The binder covers a largely hydrophobic patch on a phosphatidylethanolamine-binding protein from flowering plants, formed by a stretch near the target's N-terminus, its C-terminal strand and the side chains between them.

The target's sequence: MSPPLEWYNLPQGTKSLSLVVQDIDAPDPNGPIVPWVIWVVTNIPPTLKGLPEGFSGKGEELGGDDAHLKEGNNDEKVPGWRGPKMPSHGHRFEFRLFALDDELNLGNKVTKDKLLEAVEGHVLGEAVLIAMS

The 89-residue starting minibinder: MKVPDNFEPFALRLPFEDSDSSELKVSMFRNKETGKEYRLYFEKIDDDYYEVTIEDIDTGEELDFIARAYIDDDGNLRVERLSLEELEQ

Predicted complex (target, then binder):
Amino acid sequence: MSPPLEWYNLPQGTKSLSLVVQDIDAPDPNGPIVPWVIWVVTNIPPTLKGLPEGFSGKGEELGGDDAHLKEGNNDEKVPGWRGPKMPSHGHRFEFRLFALDDELNLGNKVTKDKLLEAVEGHVLGEAVLIAMS
Amino acid sequence: MKVPDNFEPFALRLPFEDSDSSELKVSMFRNKETGKEYRLYFEKIDDDYYEVTIEDIDTGEELDFIARAYIDDDGNLRVERLSLEELEQ
């Protein structure tokens, strides 16, 4: 189940937001190797002030007119939030939220790498949060 | 570098989290009048109080200060630089 999020003070001119969540201590905090992508969300409407707990899989409930929000693939190669299969304690989760001056057109299979490439030149601001799993 | 006494950086938090997981860590701030970008680093000291570093991204110049950061009645996250007198209480 995806966690609740709140954000504040959107930069002026924000047209969409995008979010990447990664376990930066994967596979183990005593020996991290490569961050593991947990959640990718694109084209979050700028009228939202956060996402509720359990939002993953419910993006279509935002309404048809502004339903450009899309959940990309995580590192389990499925859309939406996927936490660790066998969670060890003490993993740091990094939440990166981008405020963008435009909506992104990334097609059907959105990944972290496609998102990060597409935001270049469009970022009005970035907010970051580190949380323990 | 001149830093406002009060400003409203773009920020993210987890609601209903206590302690460190709800802290502000890094924010970006663009001065509209000059077009300059700054990076803000927050280190929590106590409830609502932070040691803040503001960095000019272009020059690397930094300024450190103590601030109170809180959600105001309009729902905005406000950051206020503190004077030495305010810190003593």

All structures and binding changes here are computed, and none is confirmed by measurement. Each trial is compared with the baseline, the best design so far.

The binder's Lys25, in its second strand, rests against the target's Ile130. True or false: K25D weakens binding? False; predicted binding barely shifts, and the baseline stays. Asp25 only grazes the target's Val128 and Leu129, so the side-chain contact with Ile130 seems dispensable in this design.

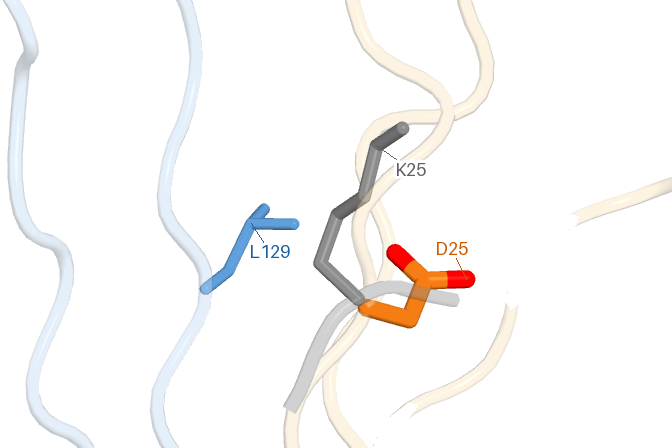
K25D near the target's Leu129, with the old binder laid onto the new pose, the old side chain gray, the new one orange and target residues blue. These views use one predicted model apiece and draw its polar contacts as dashes; a bond that most other predictions lack is treated as absent in the text.

The binder's Pro15, in the loop after its first strand, touches the target's Pro4, Leu5 and Glu6. Does the P15A variant gain or lose affinity? It gains a great deal in the prediction and becomes the baseline. Ala15 still touches Pro4 and Glu6 and adds a backbone hydrogen bond with Pro4. Proline has no amide hydrogen to donate, so replacing it probably lets the pairing of the two backbones extend further.

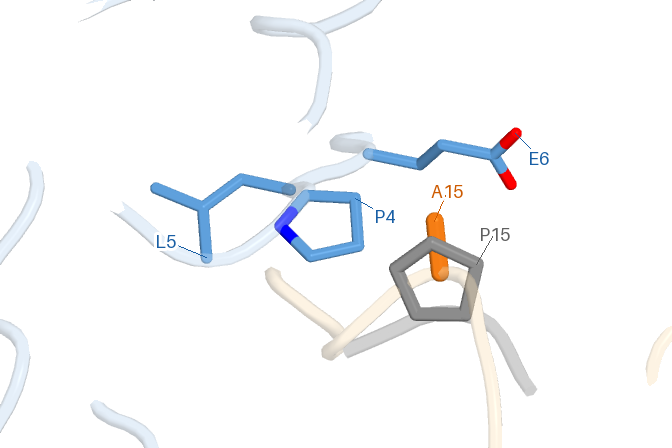
P15A with the target's Pro4, Leu5 and Glu6.

The binder's Leu12 nestles among the target's Leu5, Trp7, Phe95, Leu97 and Leu129, its Met28 meets the target's Gly125, and its Asp64 has no lasting contact. Is there any benefit from L12V, M28I and D64E together? None; they are a large predicted liability. Val12 touches the target's Trp7, Leu97 and Ala127, Ile28 bonds with the backbone of Glu126, and Glu64 stays clear. The binder's Ser21 and Ser22 release the target's C-terminal end, which may matter, but no single mutation can be blamed.

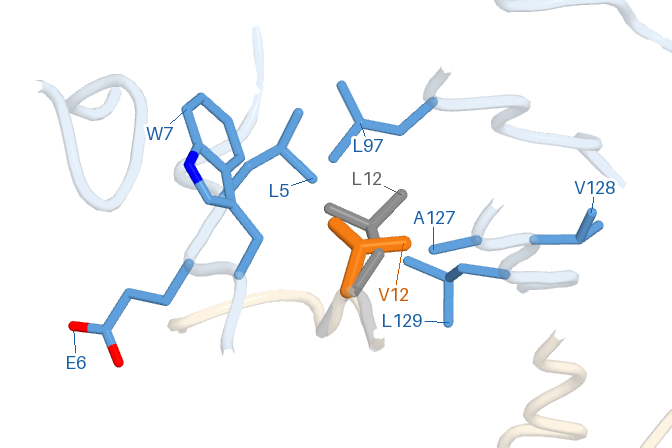
L12V with the target's Leu5, Trp7, Leu97, Ala127 and Leu129.

The binder's Ala11 and Glu23 form backbone hydrogen bonds with the target's Tyr8 and Ile130 respectively, while its Phe16 leans on the target's Pro3 and Pro4. True or false: combining A11P, F16L and E23K weakens binding? True, the prediction is far worse, with no reliable placement of the binder. Proline at position 11 could disrupt strand pairing, though the other mutations may contribute.

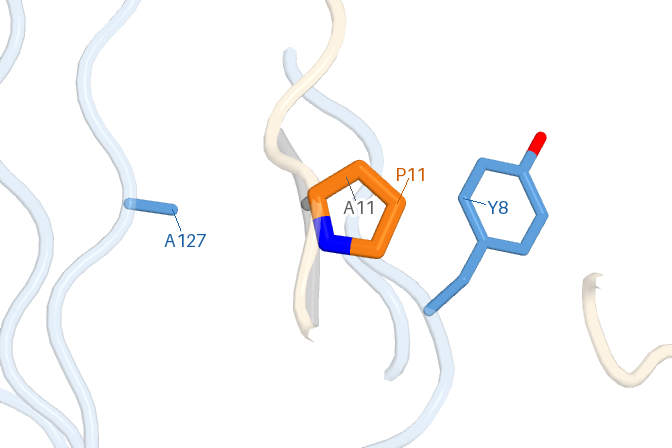
A11P with the target's Tyr8 and Ala127.

The binder's Ser21, in a loop, bonds with the backbone of the target's Met132. Can you tell whether S21K gains or loses affinity? It loses predicted affinity. Lys21 keeps the same bond, so the contacts leave the loss unexplained.

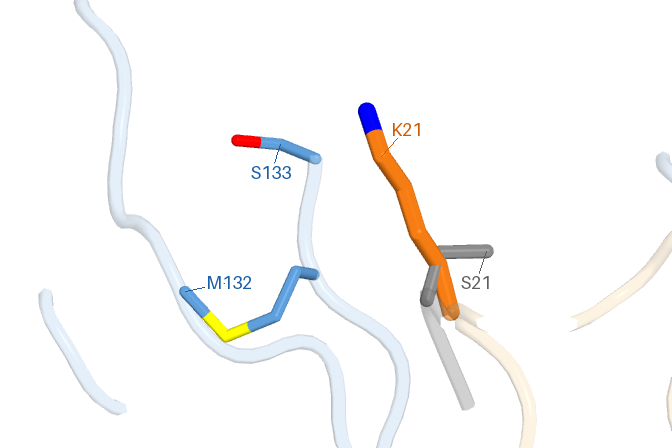
S21K with the target's Met132 and Ser133.

The backbone of the binder's Pro9 bonds to the target's Asn9. Its Phe10 sits among the target's Leu10, Pro11, Leu17, Leu97, Ala99 and Ala127, and its Leu12 lies by the target's Trp7 and Phe95. Any benefit from P9Q, F10K and L12Y? None; the variant is predicted to fare far worse, and its position on the target is uncertain. A charge and a bulky polar ring plausibly suit these oily sites poorly, but their effects cannot be separated.

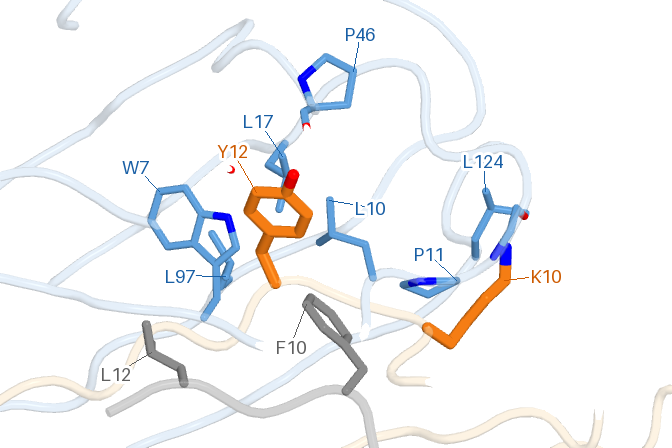
L12Y and F10K laid onto the earlier pose, with target residues including Trp7, Leu10, Leu17 and Leu97.

The binder's Phe7 lies in a loop and makes no steady contact with the target. True or false: F7K makes a weaker binder? True, much weaker by prediction, and no convincing complex emerges. Interface contacts offer no explanation; perhaps the ring supports the binder's own fold.

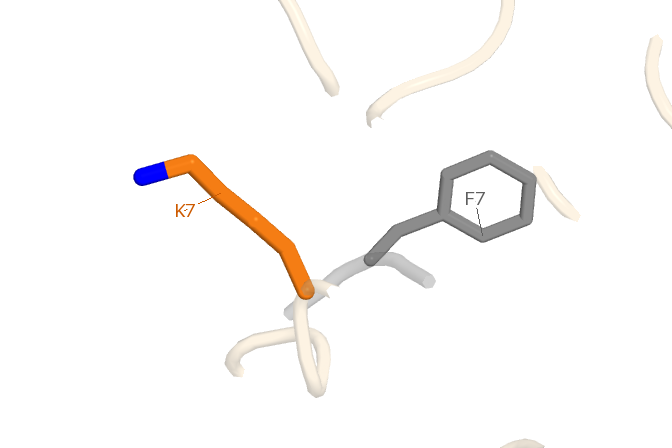
F7K laid onto the earlier pose, with no target residue close enough to draw.

The binder's Glu8 brushes the target's Asn9, its Ser22 touches the target's Ala131, and its Val26 meets the target's Val128 through both backbone and side chain. Does a variant with E8P, S22V and V26I gain or lose affinity? It loses heavily in the model. Pro8 settles against Asn9 and Ile26 keeps valine's contacts, but Val22 leaves the target. Backbone bonds from the binder's Ser21 and Glu23 vanish too, suggesting that this end of the second strand peels away.

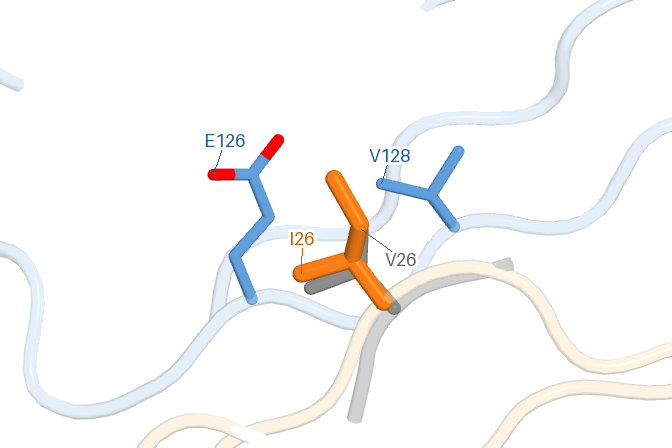
V26I with the target's Glu126 and Val128.

The binder's Glu23 pairs with the backbone of the target's Ile130. Would any benefit come from E23L? None; it is computed to be a severe liability. Leu23 loses that bond and merely skims the target's Tyr8, while the binder's Ser21 and Ser22 also let go. The binder's Arg13 gains a salt bridge with the target's Glu6, evidently too little to compensate. A side-chain change can apparently unsettle a contact made through the backbone.

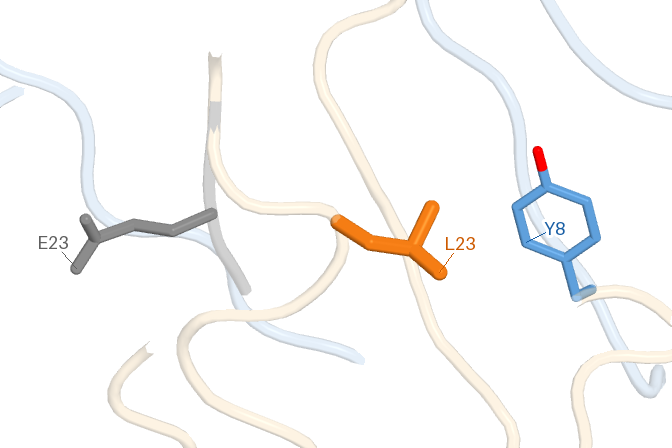
E23L with the target's Tyr8, the old binder laid onto the new pose.

The binder's Pro9 bonds to the target's Asn9, its Phe10 fills the hollow around the target's Leu97 and Ala99, and its Leu14 touches the target's Pro3, Leu129 and Ala131. True or false: P9K, F10L and L14P together weaken binding? True, the predicted loss is large, and the model cannot place the binder with confidence. Leucine may underfill the hollow and proline may distort the strand, but neither is tested alone.

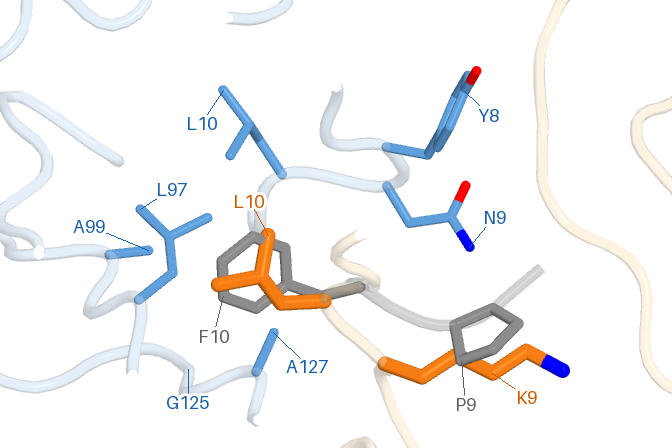
F10L and P9K with target residues including Asn9, Leu10, Leu97 and Ala99.

The binder's Ser22 touches the target's Ala131. Does S22V by itself gain or lose affinity? It loses, according to the prediction. Val22 has no steady contact, and the backbone bonds to the target's Ile130 and Met132 disappear, as in the earlier triple containing S22V. Branched valine seems to fit this end of the strand less well than small, polar serine.

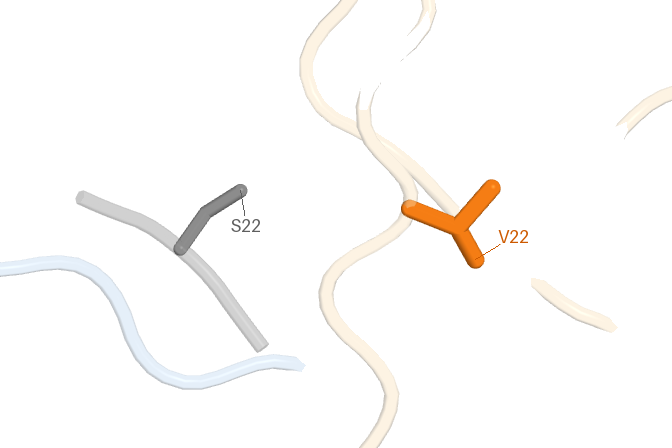
S22V with the old binder laid onto the new pose and no target residue close enough to draw.

The binder's Leu12 lies among the target's Leu5, Trp7, Phe95, Leu97 and Leu129, its Val26 pairs with the target's Val128, and its Met28 touches the target's Gly125. Any benefit from L12V, V26L and M28F? Yes, a predicted benefit, and this variant becomes the baseline, carrying all three forward with P15A. Val12 contacts the target's Trp7, Leu97, Ala127 and Val128. Leu26 keeps its pairing and adds the target's Glu126, while Phe28 reaches the target's Pro11 as well as Gly125. Broader nonpolar coverage may explain the gain, though the credit cannot be divided. L12V also appeared in a losing trial, so its partners seem to matter.

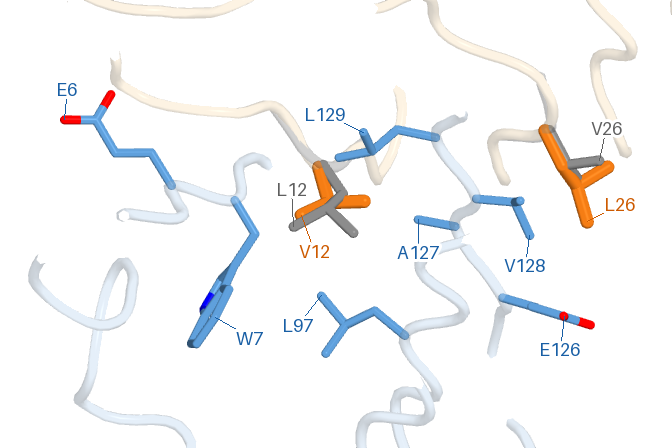
L12V and V26L with target residues including Trp7, Leu97, Glu126, Ala127 and Val128.

The binder's Pro9 bonds to the target's Asn9, its Ser21 holds the target's Met132, and its Leu26 lies against the target's Glu126 and Val128. True or false: P9A, S21K and L26I together weaken binding? True, they are predicted to weaken it greatly, leaving no trustworthy binding arrangement. S21K was unfavorable alone on an earlier baseline and may account for part of this.

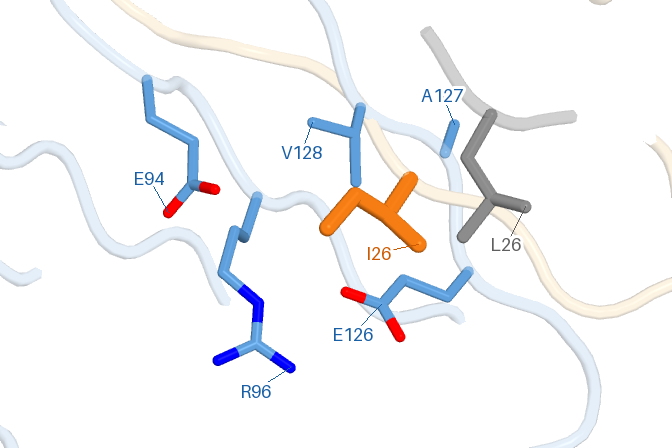
L26I laid onto the earlier pose, with target residues including Arg96, Glu126 and Val128.

The binder's Phe10 occupies its broad hollow, its Leu14 touches the target's Pro3, Phe95 and Leu129, and its Ile71 meets the target's Tyr8. Is affinity gained or lost with F10P, L14I and I71V? Much is lost in the calculation. Pro10 retains only the target's Pro11 and Ile14 only Leu129, while Val71 still reaches Tyr8. The shrunken hydrophobic contact is the likely cause.

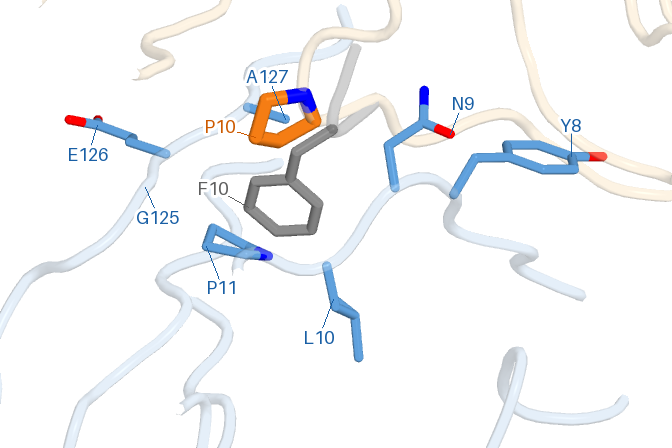
F10P with target residues including Leu10, Pro11, Gly125 and Ala127.

The binder's Val12 sits by the target's Trp7 and Leu97, its Leu14 by the target's Phe95 and Leu129, and its Leu26 by the target's Val128. Any benefit from V12R, L14K and L26Y? None; predicted binding is far poorer. The binder adopts a different pose, in which none of the new residues steadily touches the target. Burying two positive charges against a nonpolar surface is probably too costly, although tyrosine's share is unknown.

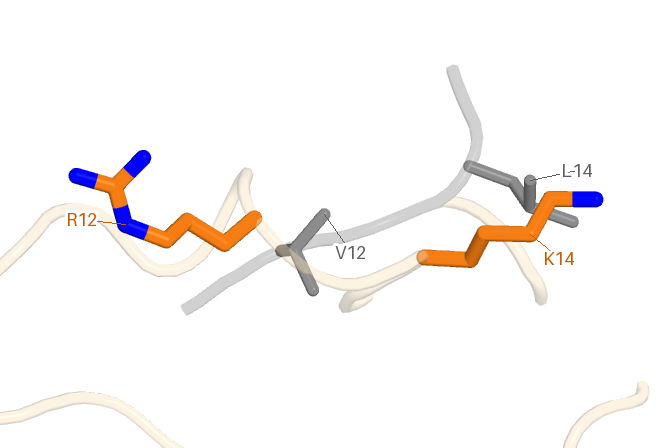
V12R and L14K with the old binder laid onto the new pose and no target residue close enough to draw.

The binder's Lys25 now bonds with the backbone of the target's Val128 and touches Val128 and Ile130. True or false: K25M weakens binding? True, the modelled loss is large, with no dependable pose. The contacts do not explain why. Since aspartate was tolerated on the starting design, this position may prefer a charged side chain of either sign, but the baselines differ.

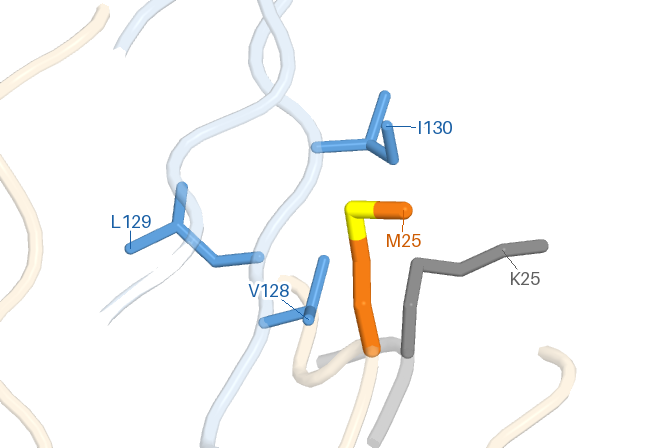
K25M laid onto the earlier pose, with the target's Val128, Leu129 and Ile130.

The best design overall carries L12V, P15A, V26L and M28F. It is predicted to bind far better than the start, with a confidently modelled interface.

Its sequence: MKVPDNFEPFAVRLAFEDSDSSELKLSFFRNKETGKEYRLYFEKIDDDYYEVTIEDIDTGEELDFIARAYIDDDGNLRVERLSLEELEQ

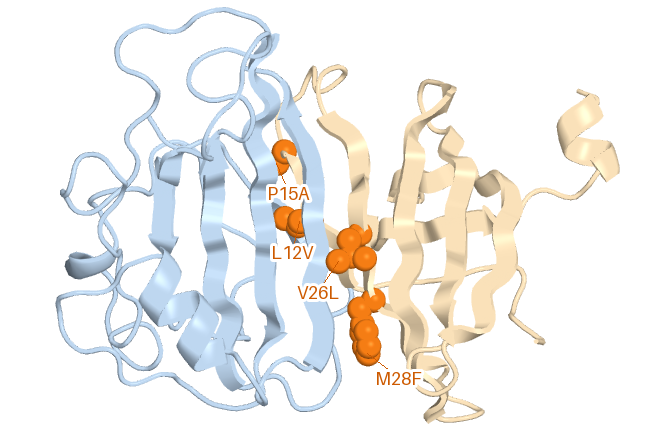
The final complex, with the target pale blue, the binder pale orange and side chains that differ from the start as orange spheres.

The predictions favor a binder that pairs backbones with both edges of this patch: binder positions 11, 13 and 15 with the target's Tyr8, Glu6 and Pro4, and positions 21, 23, 25 and 26 with the target's Met132, Ile130 and Val128. The clearest single gain comes from alanine at position 15, which frees a backbone amide for bonding.

Between those edges, the predictions favor hydrophobic binder side chains: phenylalanine at 10, valine or leucine at 12, and leucine at 14. Leu26 and Phe28, favored together with Val12, extend that cover. Charges or prolines in the first strand appear only in losing combinations and are best avoided. Single mutations also argue for keeping the binder's Ser21 and Phe7, and against hydrophobic replacements for its Ser22, Glu23 and Lys25.